# Substitutions in a minibinder against a CopG domain protein

The target is a ribbon-helix-helix CopG domain-containing protein from Sphingomonadales.

Target sequence: MSNEKPSPGRKLKRISVSLQEDQYIGLEEIAEDMGIGLSDAAREAINSYLLKEHWGNTVGKLAEAEIAKGLTNEAVLEKVLAKFPHAKTSRESIAWYRSMMRRDDPTIPTDREARVRTEG

Starting binder sequence: ETESLRQMRRKQQRALDALDRTGDVRKVAAAAFEPEEDDANLEPEVFAAMNALHEALMYIMERGITASRQQLRDLLLAVETAEGVREAFRRIIQ

Backbone model:
Amino acid sequence: MSNEKPSPGRKLKRISVSLQEDQYIGLEEIAEDMGIGLSDAAREAINSYLLKEHWGNTVGKLAEAEIAKGLTNEAVLEKVLAKFPHAKTSRESIAWYRSMMRRDDPTIPTDREARVRTEG
Amino acid sequence: ETESLRQMRRKQQRALDALDRTGDVRKVAAAAFEPEEDDANLEPEVFAAMNALHEALMYIMERGITASRQQLRDLLLAVETAEGVREAFRRIIQ
């Protein structure tokens, strides 16, 4: 089995996994249908699972943690995209996470309060 | 009717206008969730419906789901309840 070289613009980590026969065959069929390598098909399946079951939740948790530190919506968004460059999170989404947190914890600053603290 | 319902309908109308103008789910979400001072003070049922809408739109955008204009319109019109939003969302992803 040949090793797959990491792409130049992204550092890849390597793991070894054993697959059930039907999982392996299914990935081979997807790879053939899409015209990609088996490793690319597996990576896409992992991305799909993580986006569906984990990263959406993890993006929100990161946003909440950074909001709690007192960062502005813009600064929070910058940190989210630095860690999750494929996230579709927007400034408006960060603002919504902030409003959700402020319902339960009024010590969470508004975006304007966070901006004043940062600038002044 | 309550101030929270008026605020929800304003957000809904902005999102519907963005949908009609662009057909772009990202612009729809930006319009719906343009920050307002009173967002944290929305009544619980209104906030739950808006939160369900936020979750649905984020999922659609993050997963690259192609939703028709009519499907997005149905989702936005369902925002009167969180359950209505979730039902409209299920129809989009299934």

The structures and binding effects described here may be plausible, but all are computed and none is measured.

## The third helix, second helix and connecting loop

What does H54F do in the binder's third helix, where histidine hydrogen-bonds to target S93 and rests against S93, W96 and Y97?

This candidate is predicted to bind more tightly and becomes the parent sequence. F54 keeps all three neighbors without the hydrogen bond, while binder L42 loses contact with target W96. A nonpolar ring probably suits this largely aromatic patch better than a polar one.

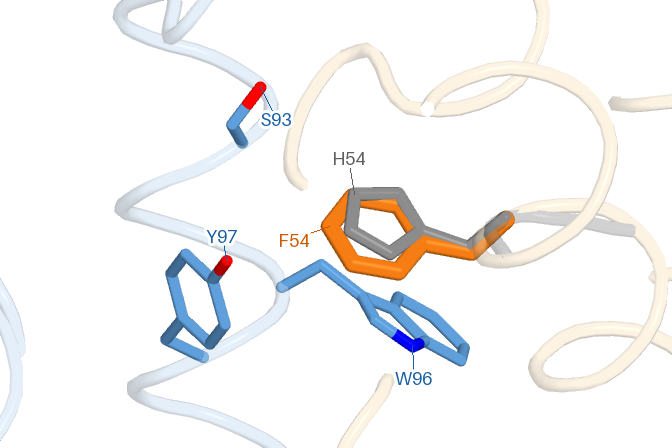
H54F beside target S93, W96 and Y97, with the old binder laid onto the new pose, the old side chain gray, the new one orange and target residues blue. These views use one predicted model apiece and draw its polar contacts as dashes; some don't hold up in repeat predictions, and the text doesn't count them.

Binder F33, in the second helix, lies against target W96. How does adding a hydroxyl through F33Y fare?

The substitution is predicted to be harmless but brings no gain, so F33 stays. Y33 also meets W96, suggesting that the shared ring makes the contact and the hydroxyl adds little.

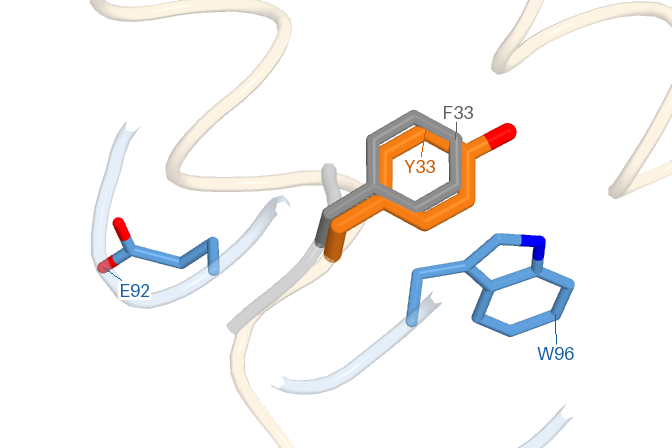
F33Y with target E92 and W96.

In the binder's loop, E37 only grazes target R102. What follows from shortening it with E37D?

Predicted binding is about the same, and the parent sequence is kept. D37 forms a salt bridge with target R112, but an ion pair may gain little if both charges are already well solvated.

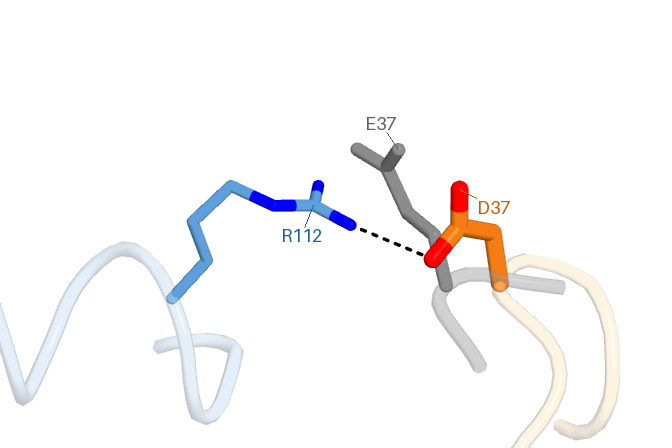
E37D with target R112.

Another binder loop glutamate just brushes target E92. What is the effect of replacing it through E34H?

The candidate comes out far behind in the prediction and is dropped. No reliable pose emerges, so contacts cannot explain the loss. The loop may depend on the glutamate's charge or shape despite the neighboring acid.

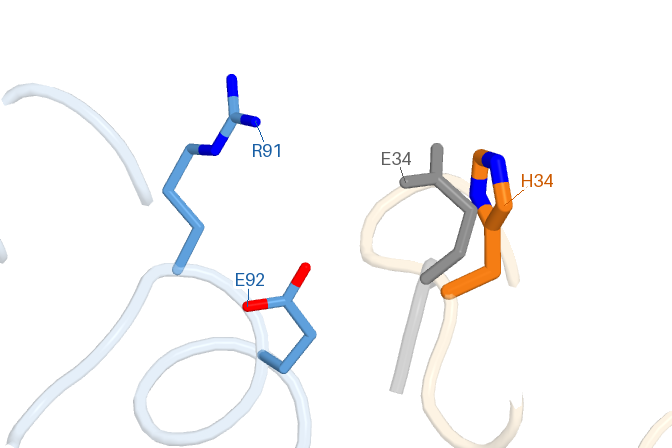
E34H with target R91 and E92.

Binder L42 hydrogen-bonds to target R103 through its backbone. What happens when L42E puts an acid at this loop position?

Binding is predicted to be much weaker, and leucine stays. The complex has no dependable model. A backbone bond to arginine does not mean that the side chain can pair with it, and leucine's nonpolar bulk may help shape the loop.

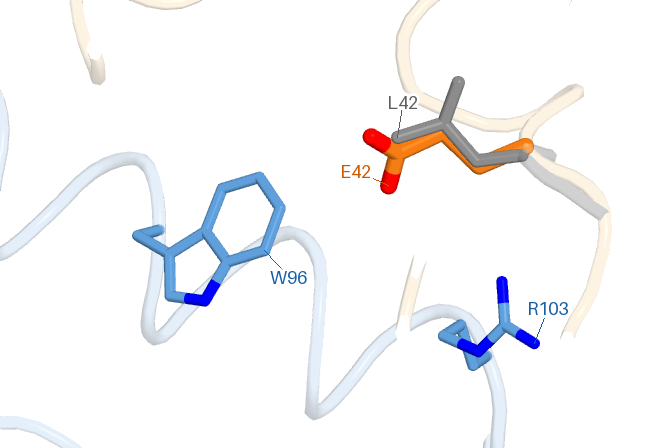
L42E laid onto the earlier pose, with target W96 and R103.

How does F54L fare, replacing the binder ring that sits against target S93, W96 and Y97?

It is computed to be strongly unfavorable, so F54 remains. The binder's placement becomes uncertain. Leucine is hydrophobic too, but presumably lacks the broad, flat face that fits this patch.

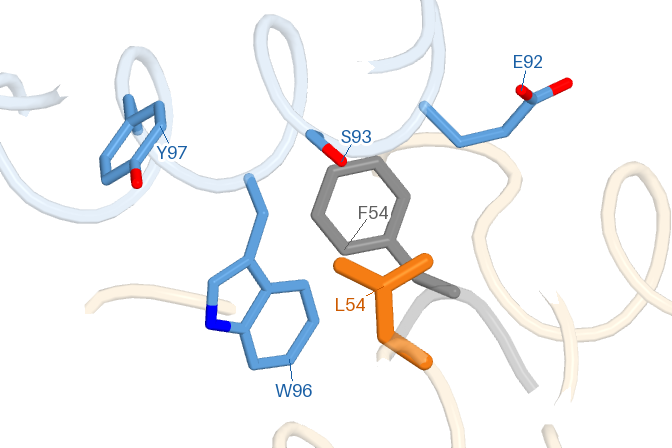
F54L with target E92, S93, W96 and Y97.

## The charged edges

Farther along the binder's third helix, E62 leans on target K88. What does E62Y do?

This candidate is predicted to bind more weakly and is set aside. The binder adopts a different pose, with Y62 against target K52. An acid may suit the surroundings of K88 better, though the rearrangement blurs the cause.

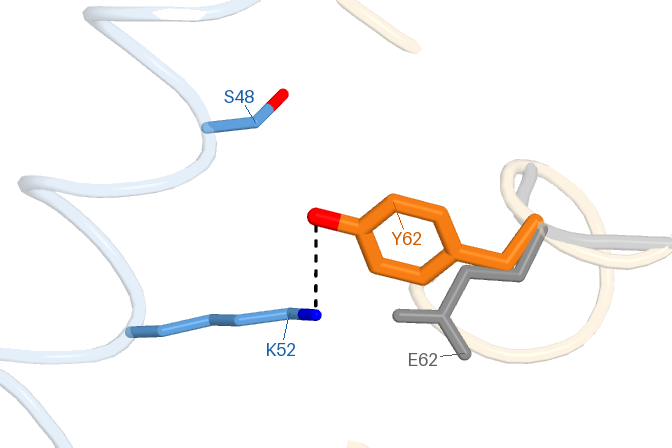
E62Y with target S48 and K52, the old binder laid onto the new pose.

What if E37W puts a large ring at the binder loop position that skims target R102?

The substitution is predicted to destabilize the complex greatly and is discarded. No trustworthy pose results. Since aspartate is tolerated here, the trouble may be the added bulk, the lost charge or both.

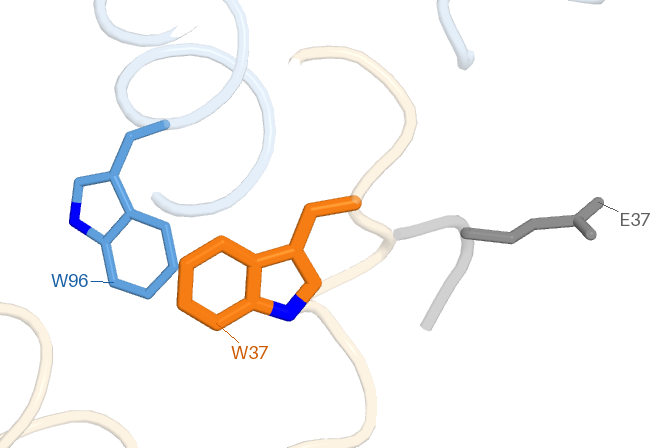
E37W laid onto the earlier pose, with target W96.

Binder R26, in the second helix, has no lasting contact with the target. Does reversing its charge with R26E matter?

The candidate comes out ahead in the prediction and becomes the parent sequence, now carrying R26E/H54F. E26 forms a salt bridge with target K88, and binder R63 gains contact with target K52. The likely benefit is an attractive charge replacing a repulsive one near K88.

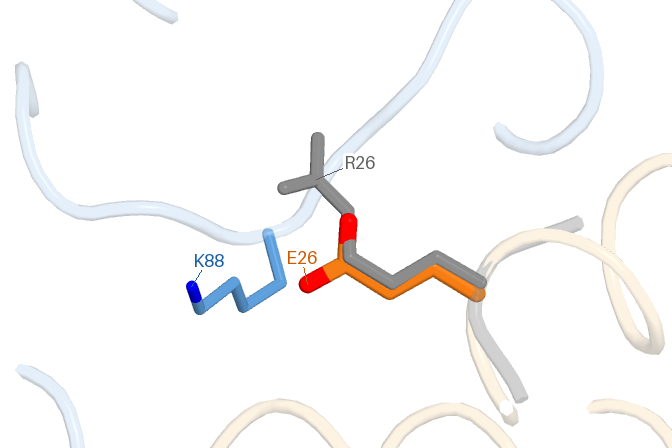
R26E with target K88.

## The surface around target W96

What comes of F54I, which offers a branched binder side chain in place of the ring touching target S93, W96 and Y97?

It is predicted to be very harmful and is not kept. As with leucine, no convincing pose is found, which strengthens the inference that hydrophobicity without a ring is insufficient here.

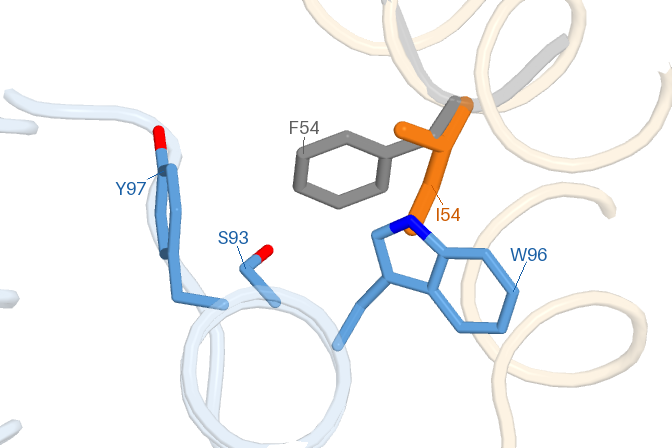
F54I laid onto the earlier pose, with target S93, W96 and Y97.

In the binder's third helix, F47 nestles against target W96, M100 and R103. How does F47Q compare?

Much weaker binding is predicted, so phenylalanine stays. The pose is unresolved, but a polar amide probably cannot replace a ring that covers tryptophan, methionine and the long arginine side chain.

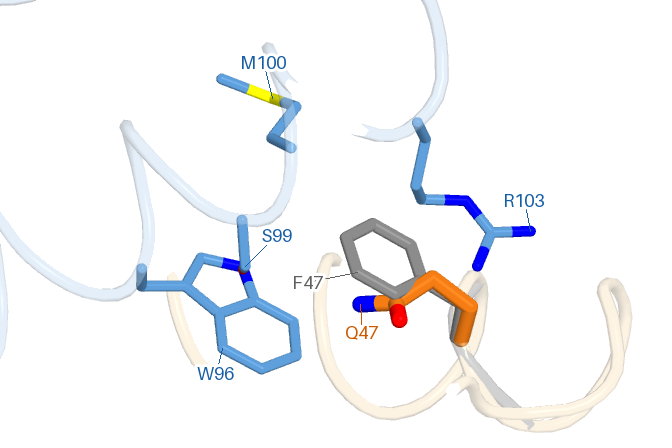
F47Q laid onto the earlier pose, with target W96, S99, M100 and R103.

Binder E26 pairs with target K88, and the backbone of binder L42 bonds to target R103. What is the result of E26T/L42Y?

The pair falls far behind in the prediction, and neither substitution is retained. T26 loses the salt bridge. Y42 keeps the backbone bond and reaches target W96, while binder M58 meets target S93. This candidate alone cannot show which substitution is responsible.

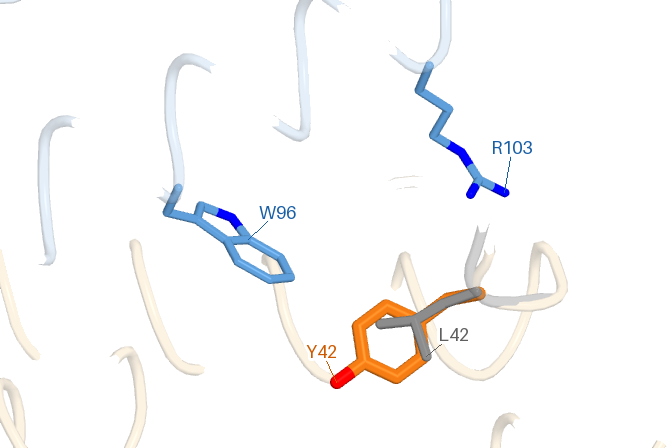
L42Y from E26T/L42Y with target W96 and R103, the old binder laid onto the new pose.

N51, in the binder's third helix, hydrogen-bonds to target W96. What happens when N51V makes it nonpolar?

The change is computed to be highly unfavorable, and N51 stays. V51 touches target M100 instead, and binder R63 meets target S48. These contacts apparently cannot replace a hydrogen bond that may align the binder on the tryptophan. Valine is also a poor helix former.

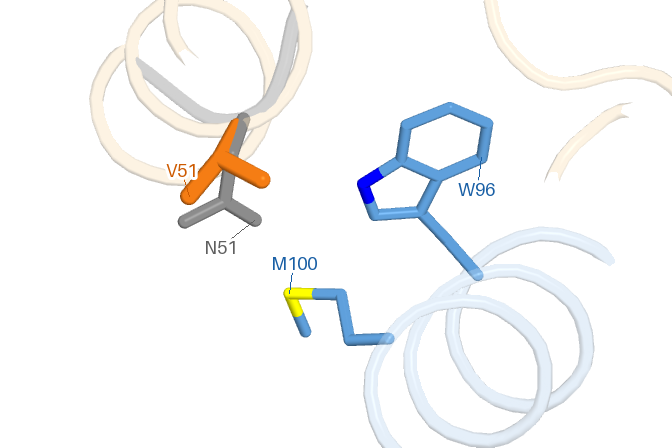
N51V with target W96 and M100, the old binder laid onto the new pose.

How does F47E fare, placing an acid where the binder's ring contacts target W96, M100 and the positively charged R103?

The candidate is predicted to bind far more weakly and is dropped. It has no reliable pose. As with glutamine, losing the ring is the likely cost, and the nearby arginine does not appear to compensate.

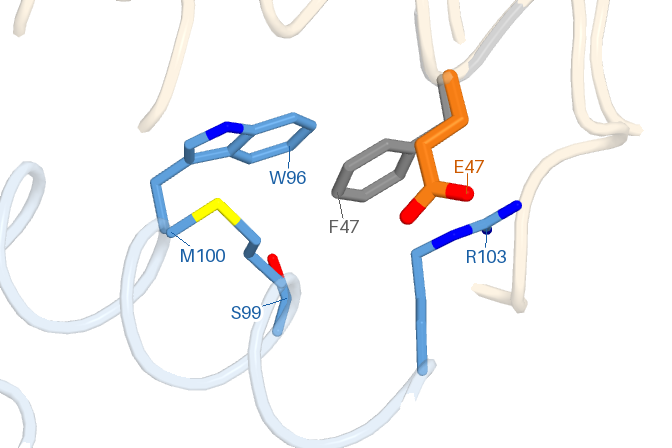
F47E laid onto the earlier pose, with target W96, S99, M100 and R103.

Binder D39 lies in the loop, against target W96. What does the more hydrophobic D39L do?

It is predicted to destabilize the complex severely, so D39 remains. With the placement uncertain, contacts offer no explanation. Aspartate often organizes turns by bonding to nearby backbone, and it may do so here.

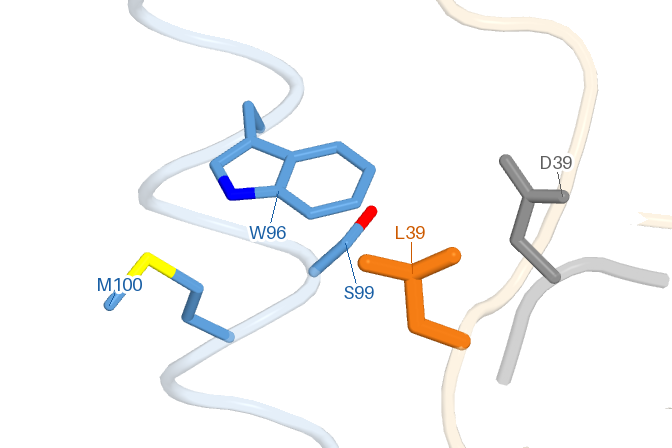
D39L with target W96, S99 and M100.

What does L42Y do by itself, at the binder position whose backbone bonds to target R103?

It comes out far behind the parent sequence in the prediction and is rejected. Y42 retains the bond and adds contact with target W96. Binder A40 gains target R102, while binder R63 loses target K52. Tyrosine thus suffices for a large predicted loss without E26T. The contacts do not clearly say why, but both glutamate and tyrosine may disturb a loop shape that leucine supports.

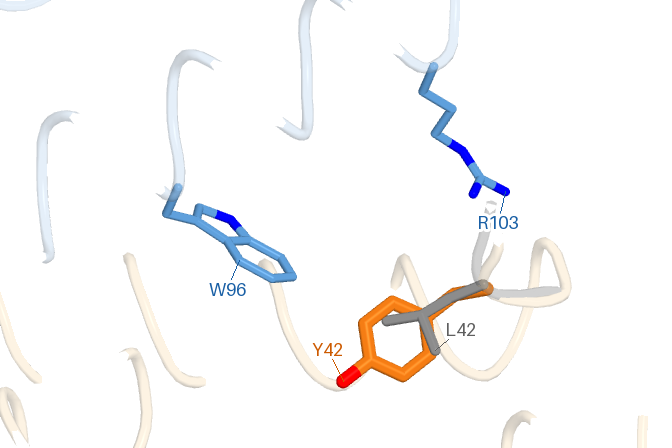
L42Y alone with target W96 and R103, the old binder laid onto the new pose.

## Along the target helix from R91 to R103

Neither Q12 in the binder's first helix nor A29 in its second touches the target consistently. What is the effect of Q12R/A29F?

Together they are predicted to be helpful, and both join the parent sequence. F29 settles against target E92 and S93, binder E37 gains a salt bridge with target R112, and R12 makes no persistent contact. The new ring plausibly extends the interface, but neither substitution is tested alone, so the credit cannot be assigned.

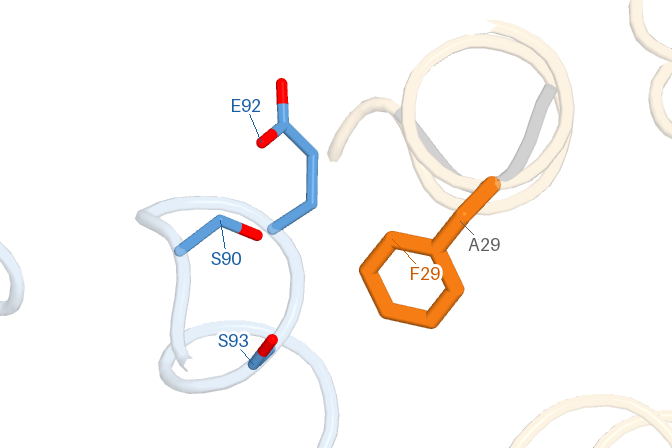
A29F from Q12R/A29F with target S90, E92 and S93.

What happens when F54W enlarges the binder ring facing target S93, W96 and Y97?

Weaker binding is predicted, and F54 is kept. The pose shifts, with W54 retaining S93 and W96 but trading Y97 for target W55. Binder L42 and M58 gain contacts with target W96 and S93, respectively, and binder E62 hydrogen-bonds to the backbone of target K88. The larger ring seems to displace the binder into a poorer fit despite these additions.

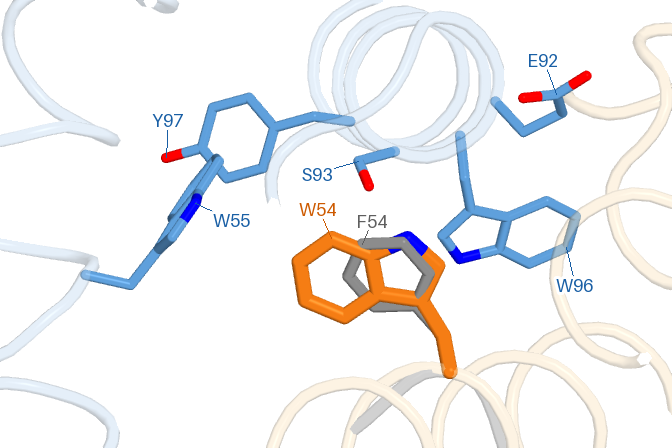
F54W with target W55, E92, S93, W96 and Y97, the old binder laid onto the new pose.

Binder E34 now forms a salt bridge with target R91 while sitting near the like-charged E92, and binder F47 covers target W96, M100 and R103. How does E34I/F47V fare?

The combination is computed to be unfavorable, leaving the parent sequence unchanged. In a shifted pose, I34 merely grazes E92, and V47 keeps M100 and R103 but loses W96. Binder E37 loses its bridge to target R112, while binder L42 and Y59 reach target W96 and L51, respectively. Lost ion pairs and reduced packing could both contribute, and their effects cannot be separated.

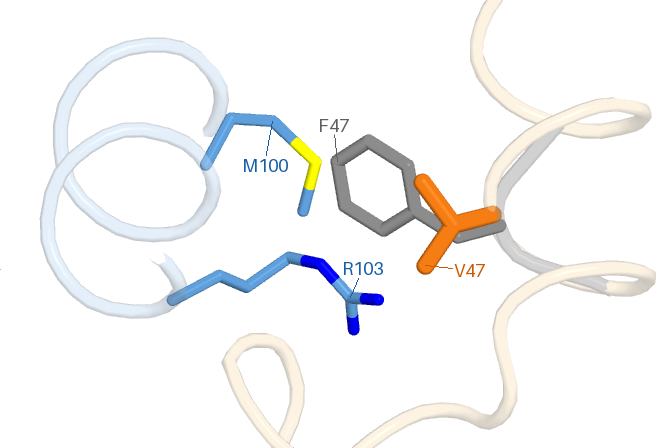
F47V from E34I/F47V with target M100 and R103, the old binder laid onto the new pose.

## The whole interface

The best design carries Q12R/R26E/A29F/H54F. It is predicted to bind much more tightly than the starting binder, with a confidently modelled interface.

Final binder sequence: ETESLRQMRRKRQRALDALDRTGDVEKVFAAAFEPEEDDANLEPEVFAAMNALFEALMYIMERGITASRQQLRDLLLAVETAEGVREAFRRIIQ

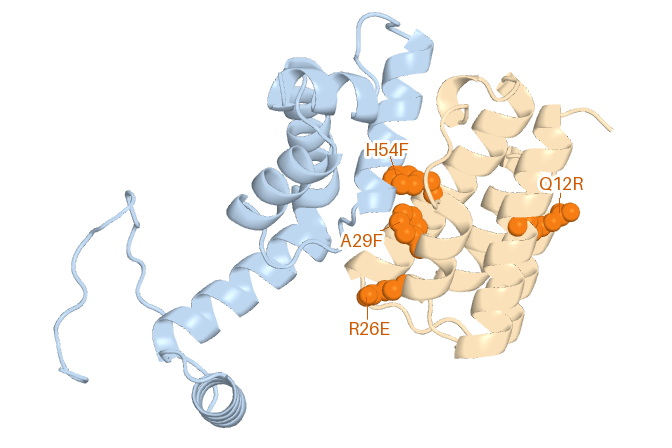
The final complex, with the target pale blue, the binder pale orange and the side chains that differ from the start as orange spheres.

The predictions favor a binder that surrounds target W96 with closely fitting side chains. On the binder, that means phenylalanine at 47 and 54, phenylalanine or tyrosine at 33, and the hydrogen bond from N51, with the untested M50 alongside. In the loop they favor D39 and L42, while the backbones of A40 and L42 hold target R103.

Around this core, the predictions favor binder acids facing target bases: E26 with K88, E34 with R91, E62 beside K88, and glutamate or aspartate at 37 near R112. Binder F29 against target E92 and S93 is favored too, though only tested together with R12.

They disfavor aliphatic or oversized replacements at binder position 54, polar residues at 47, glutamate or tyrosine at 42, and the uncharged replacements tried for the acids at 34, 37, 39 and 62. Extra hydrophobicity or extra contacts alone do not ensure better predicted binding, particularly when they cost a hydrogen bond or shift the pose.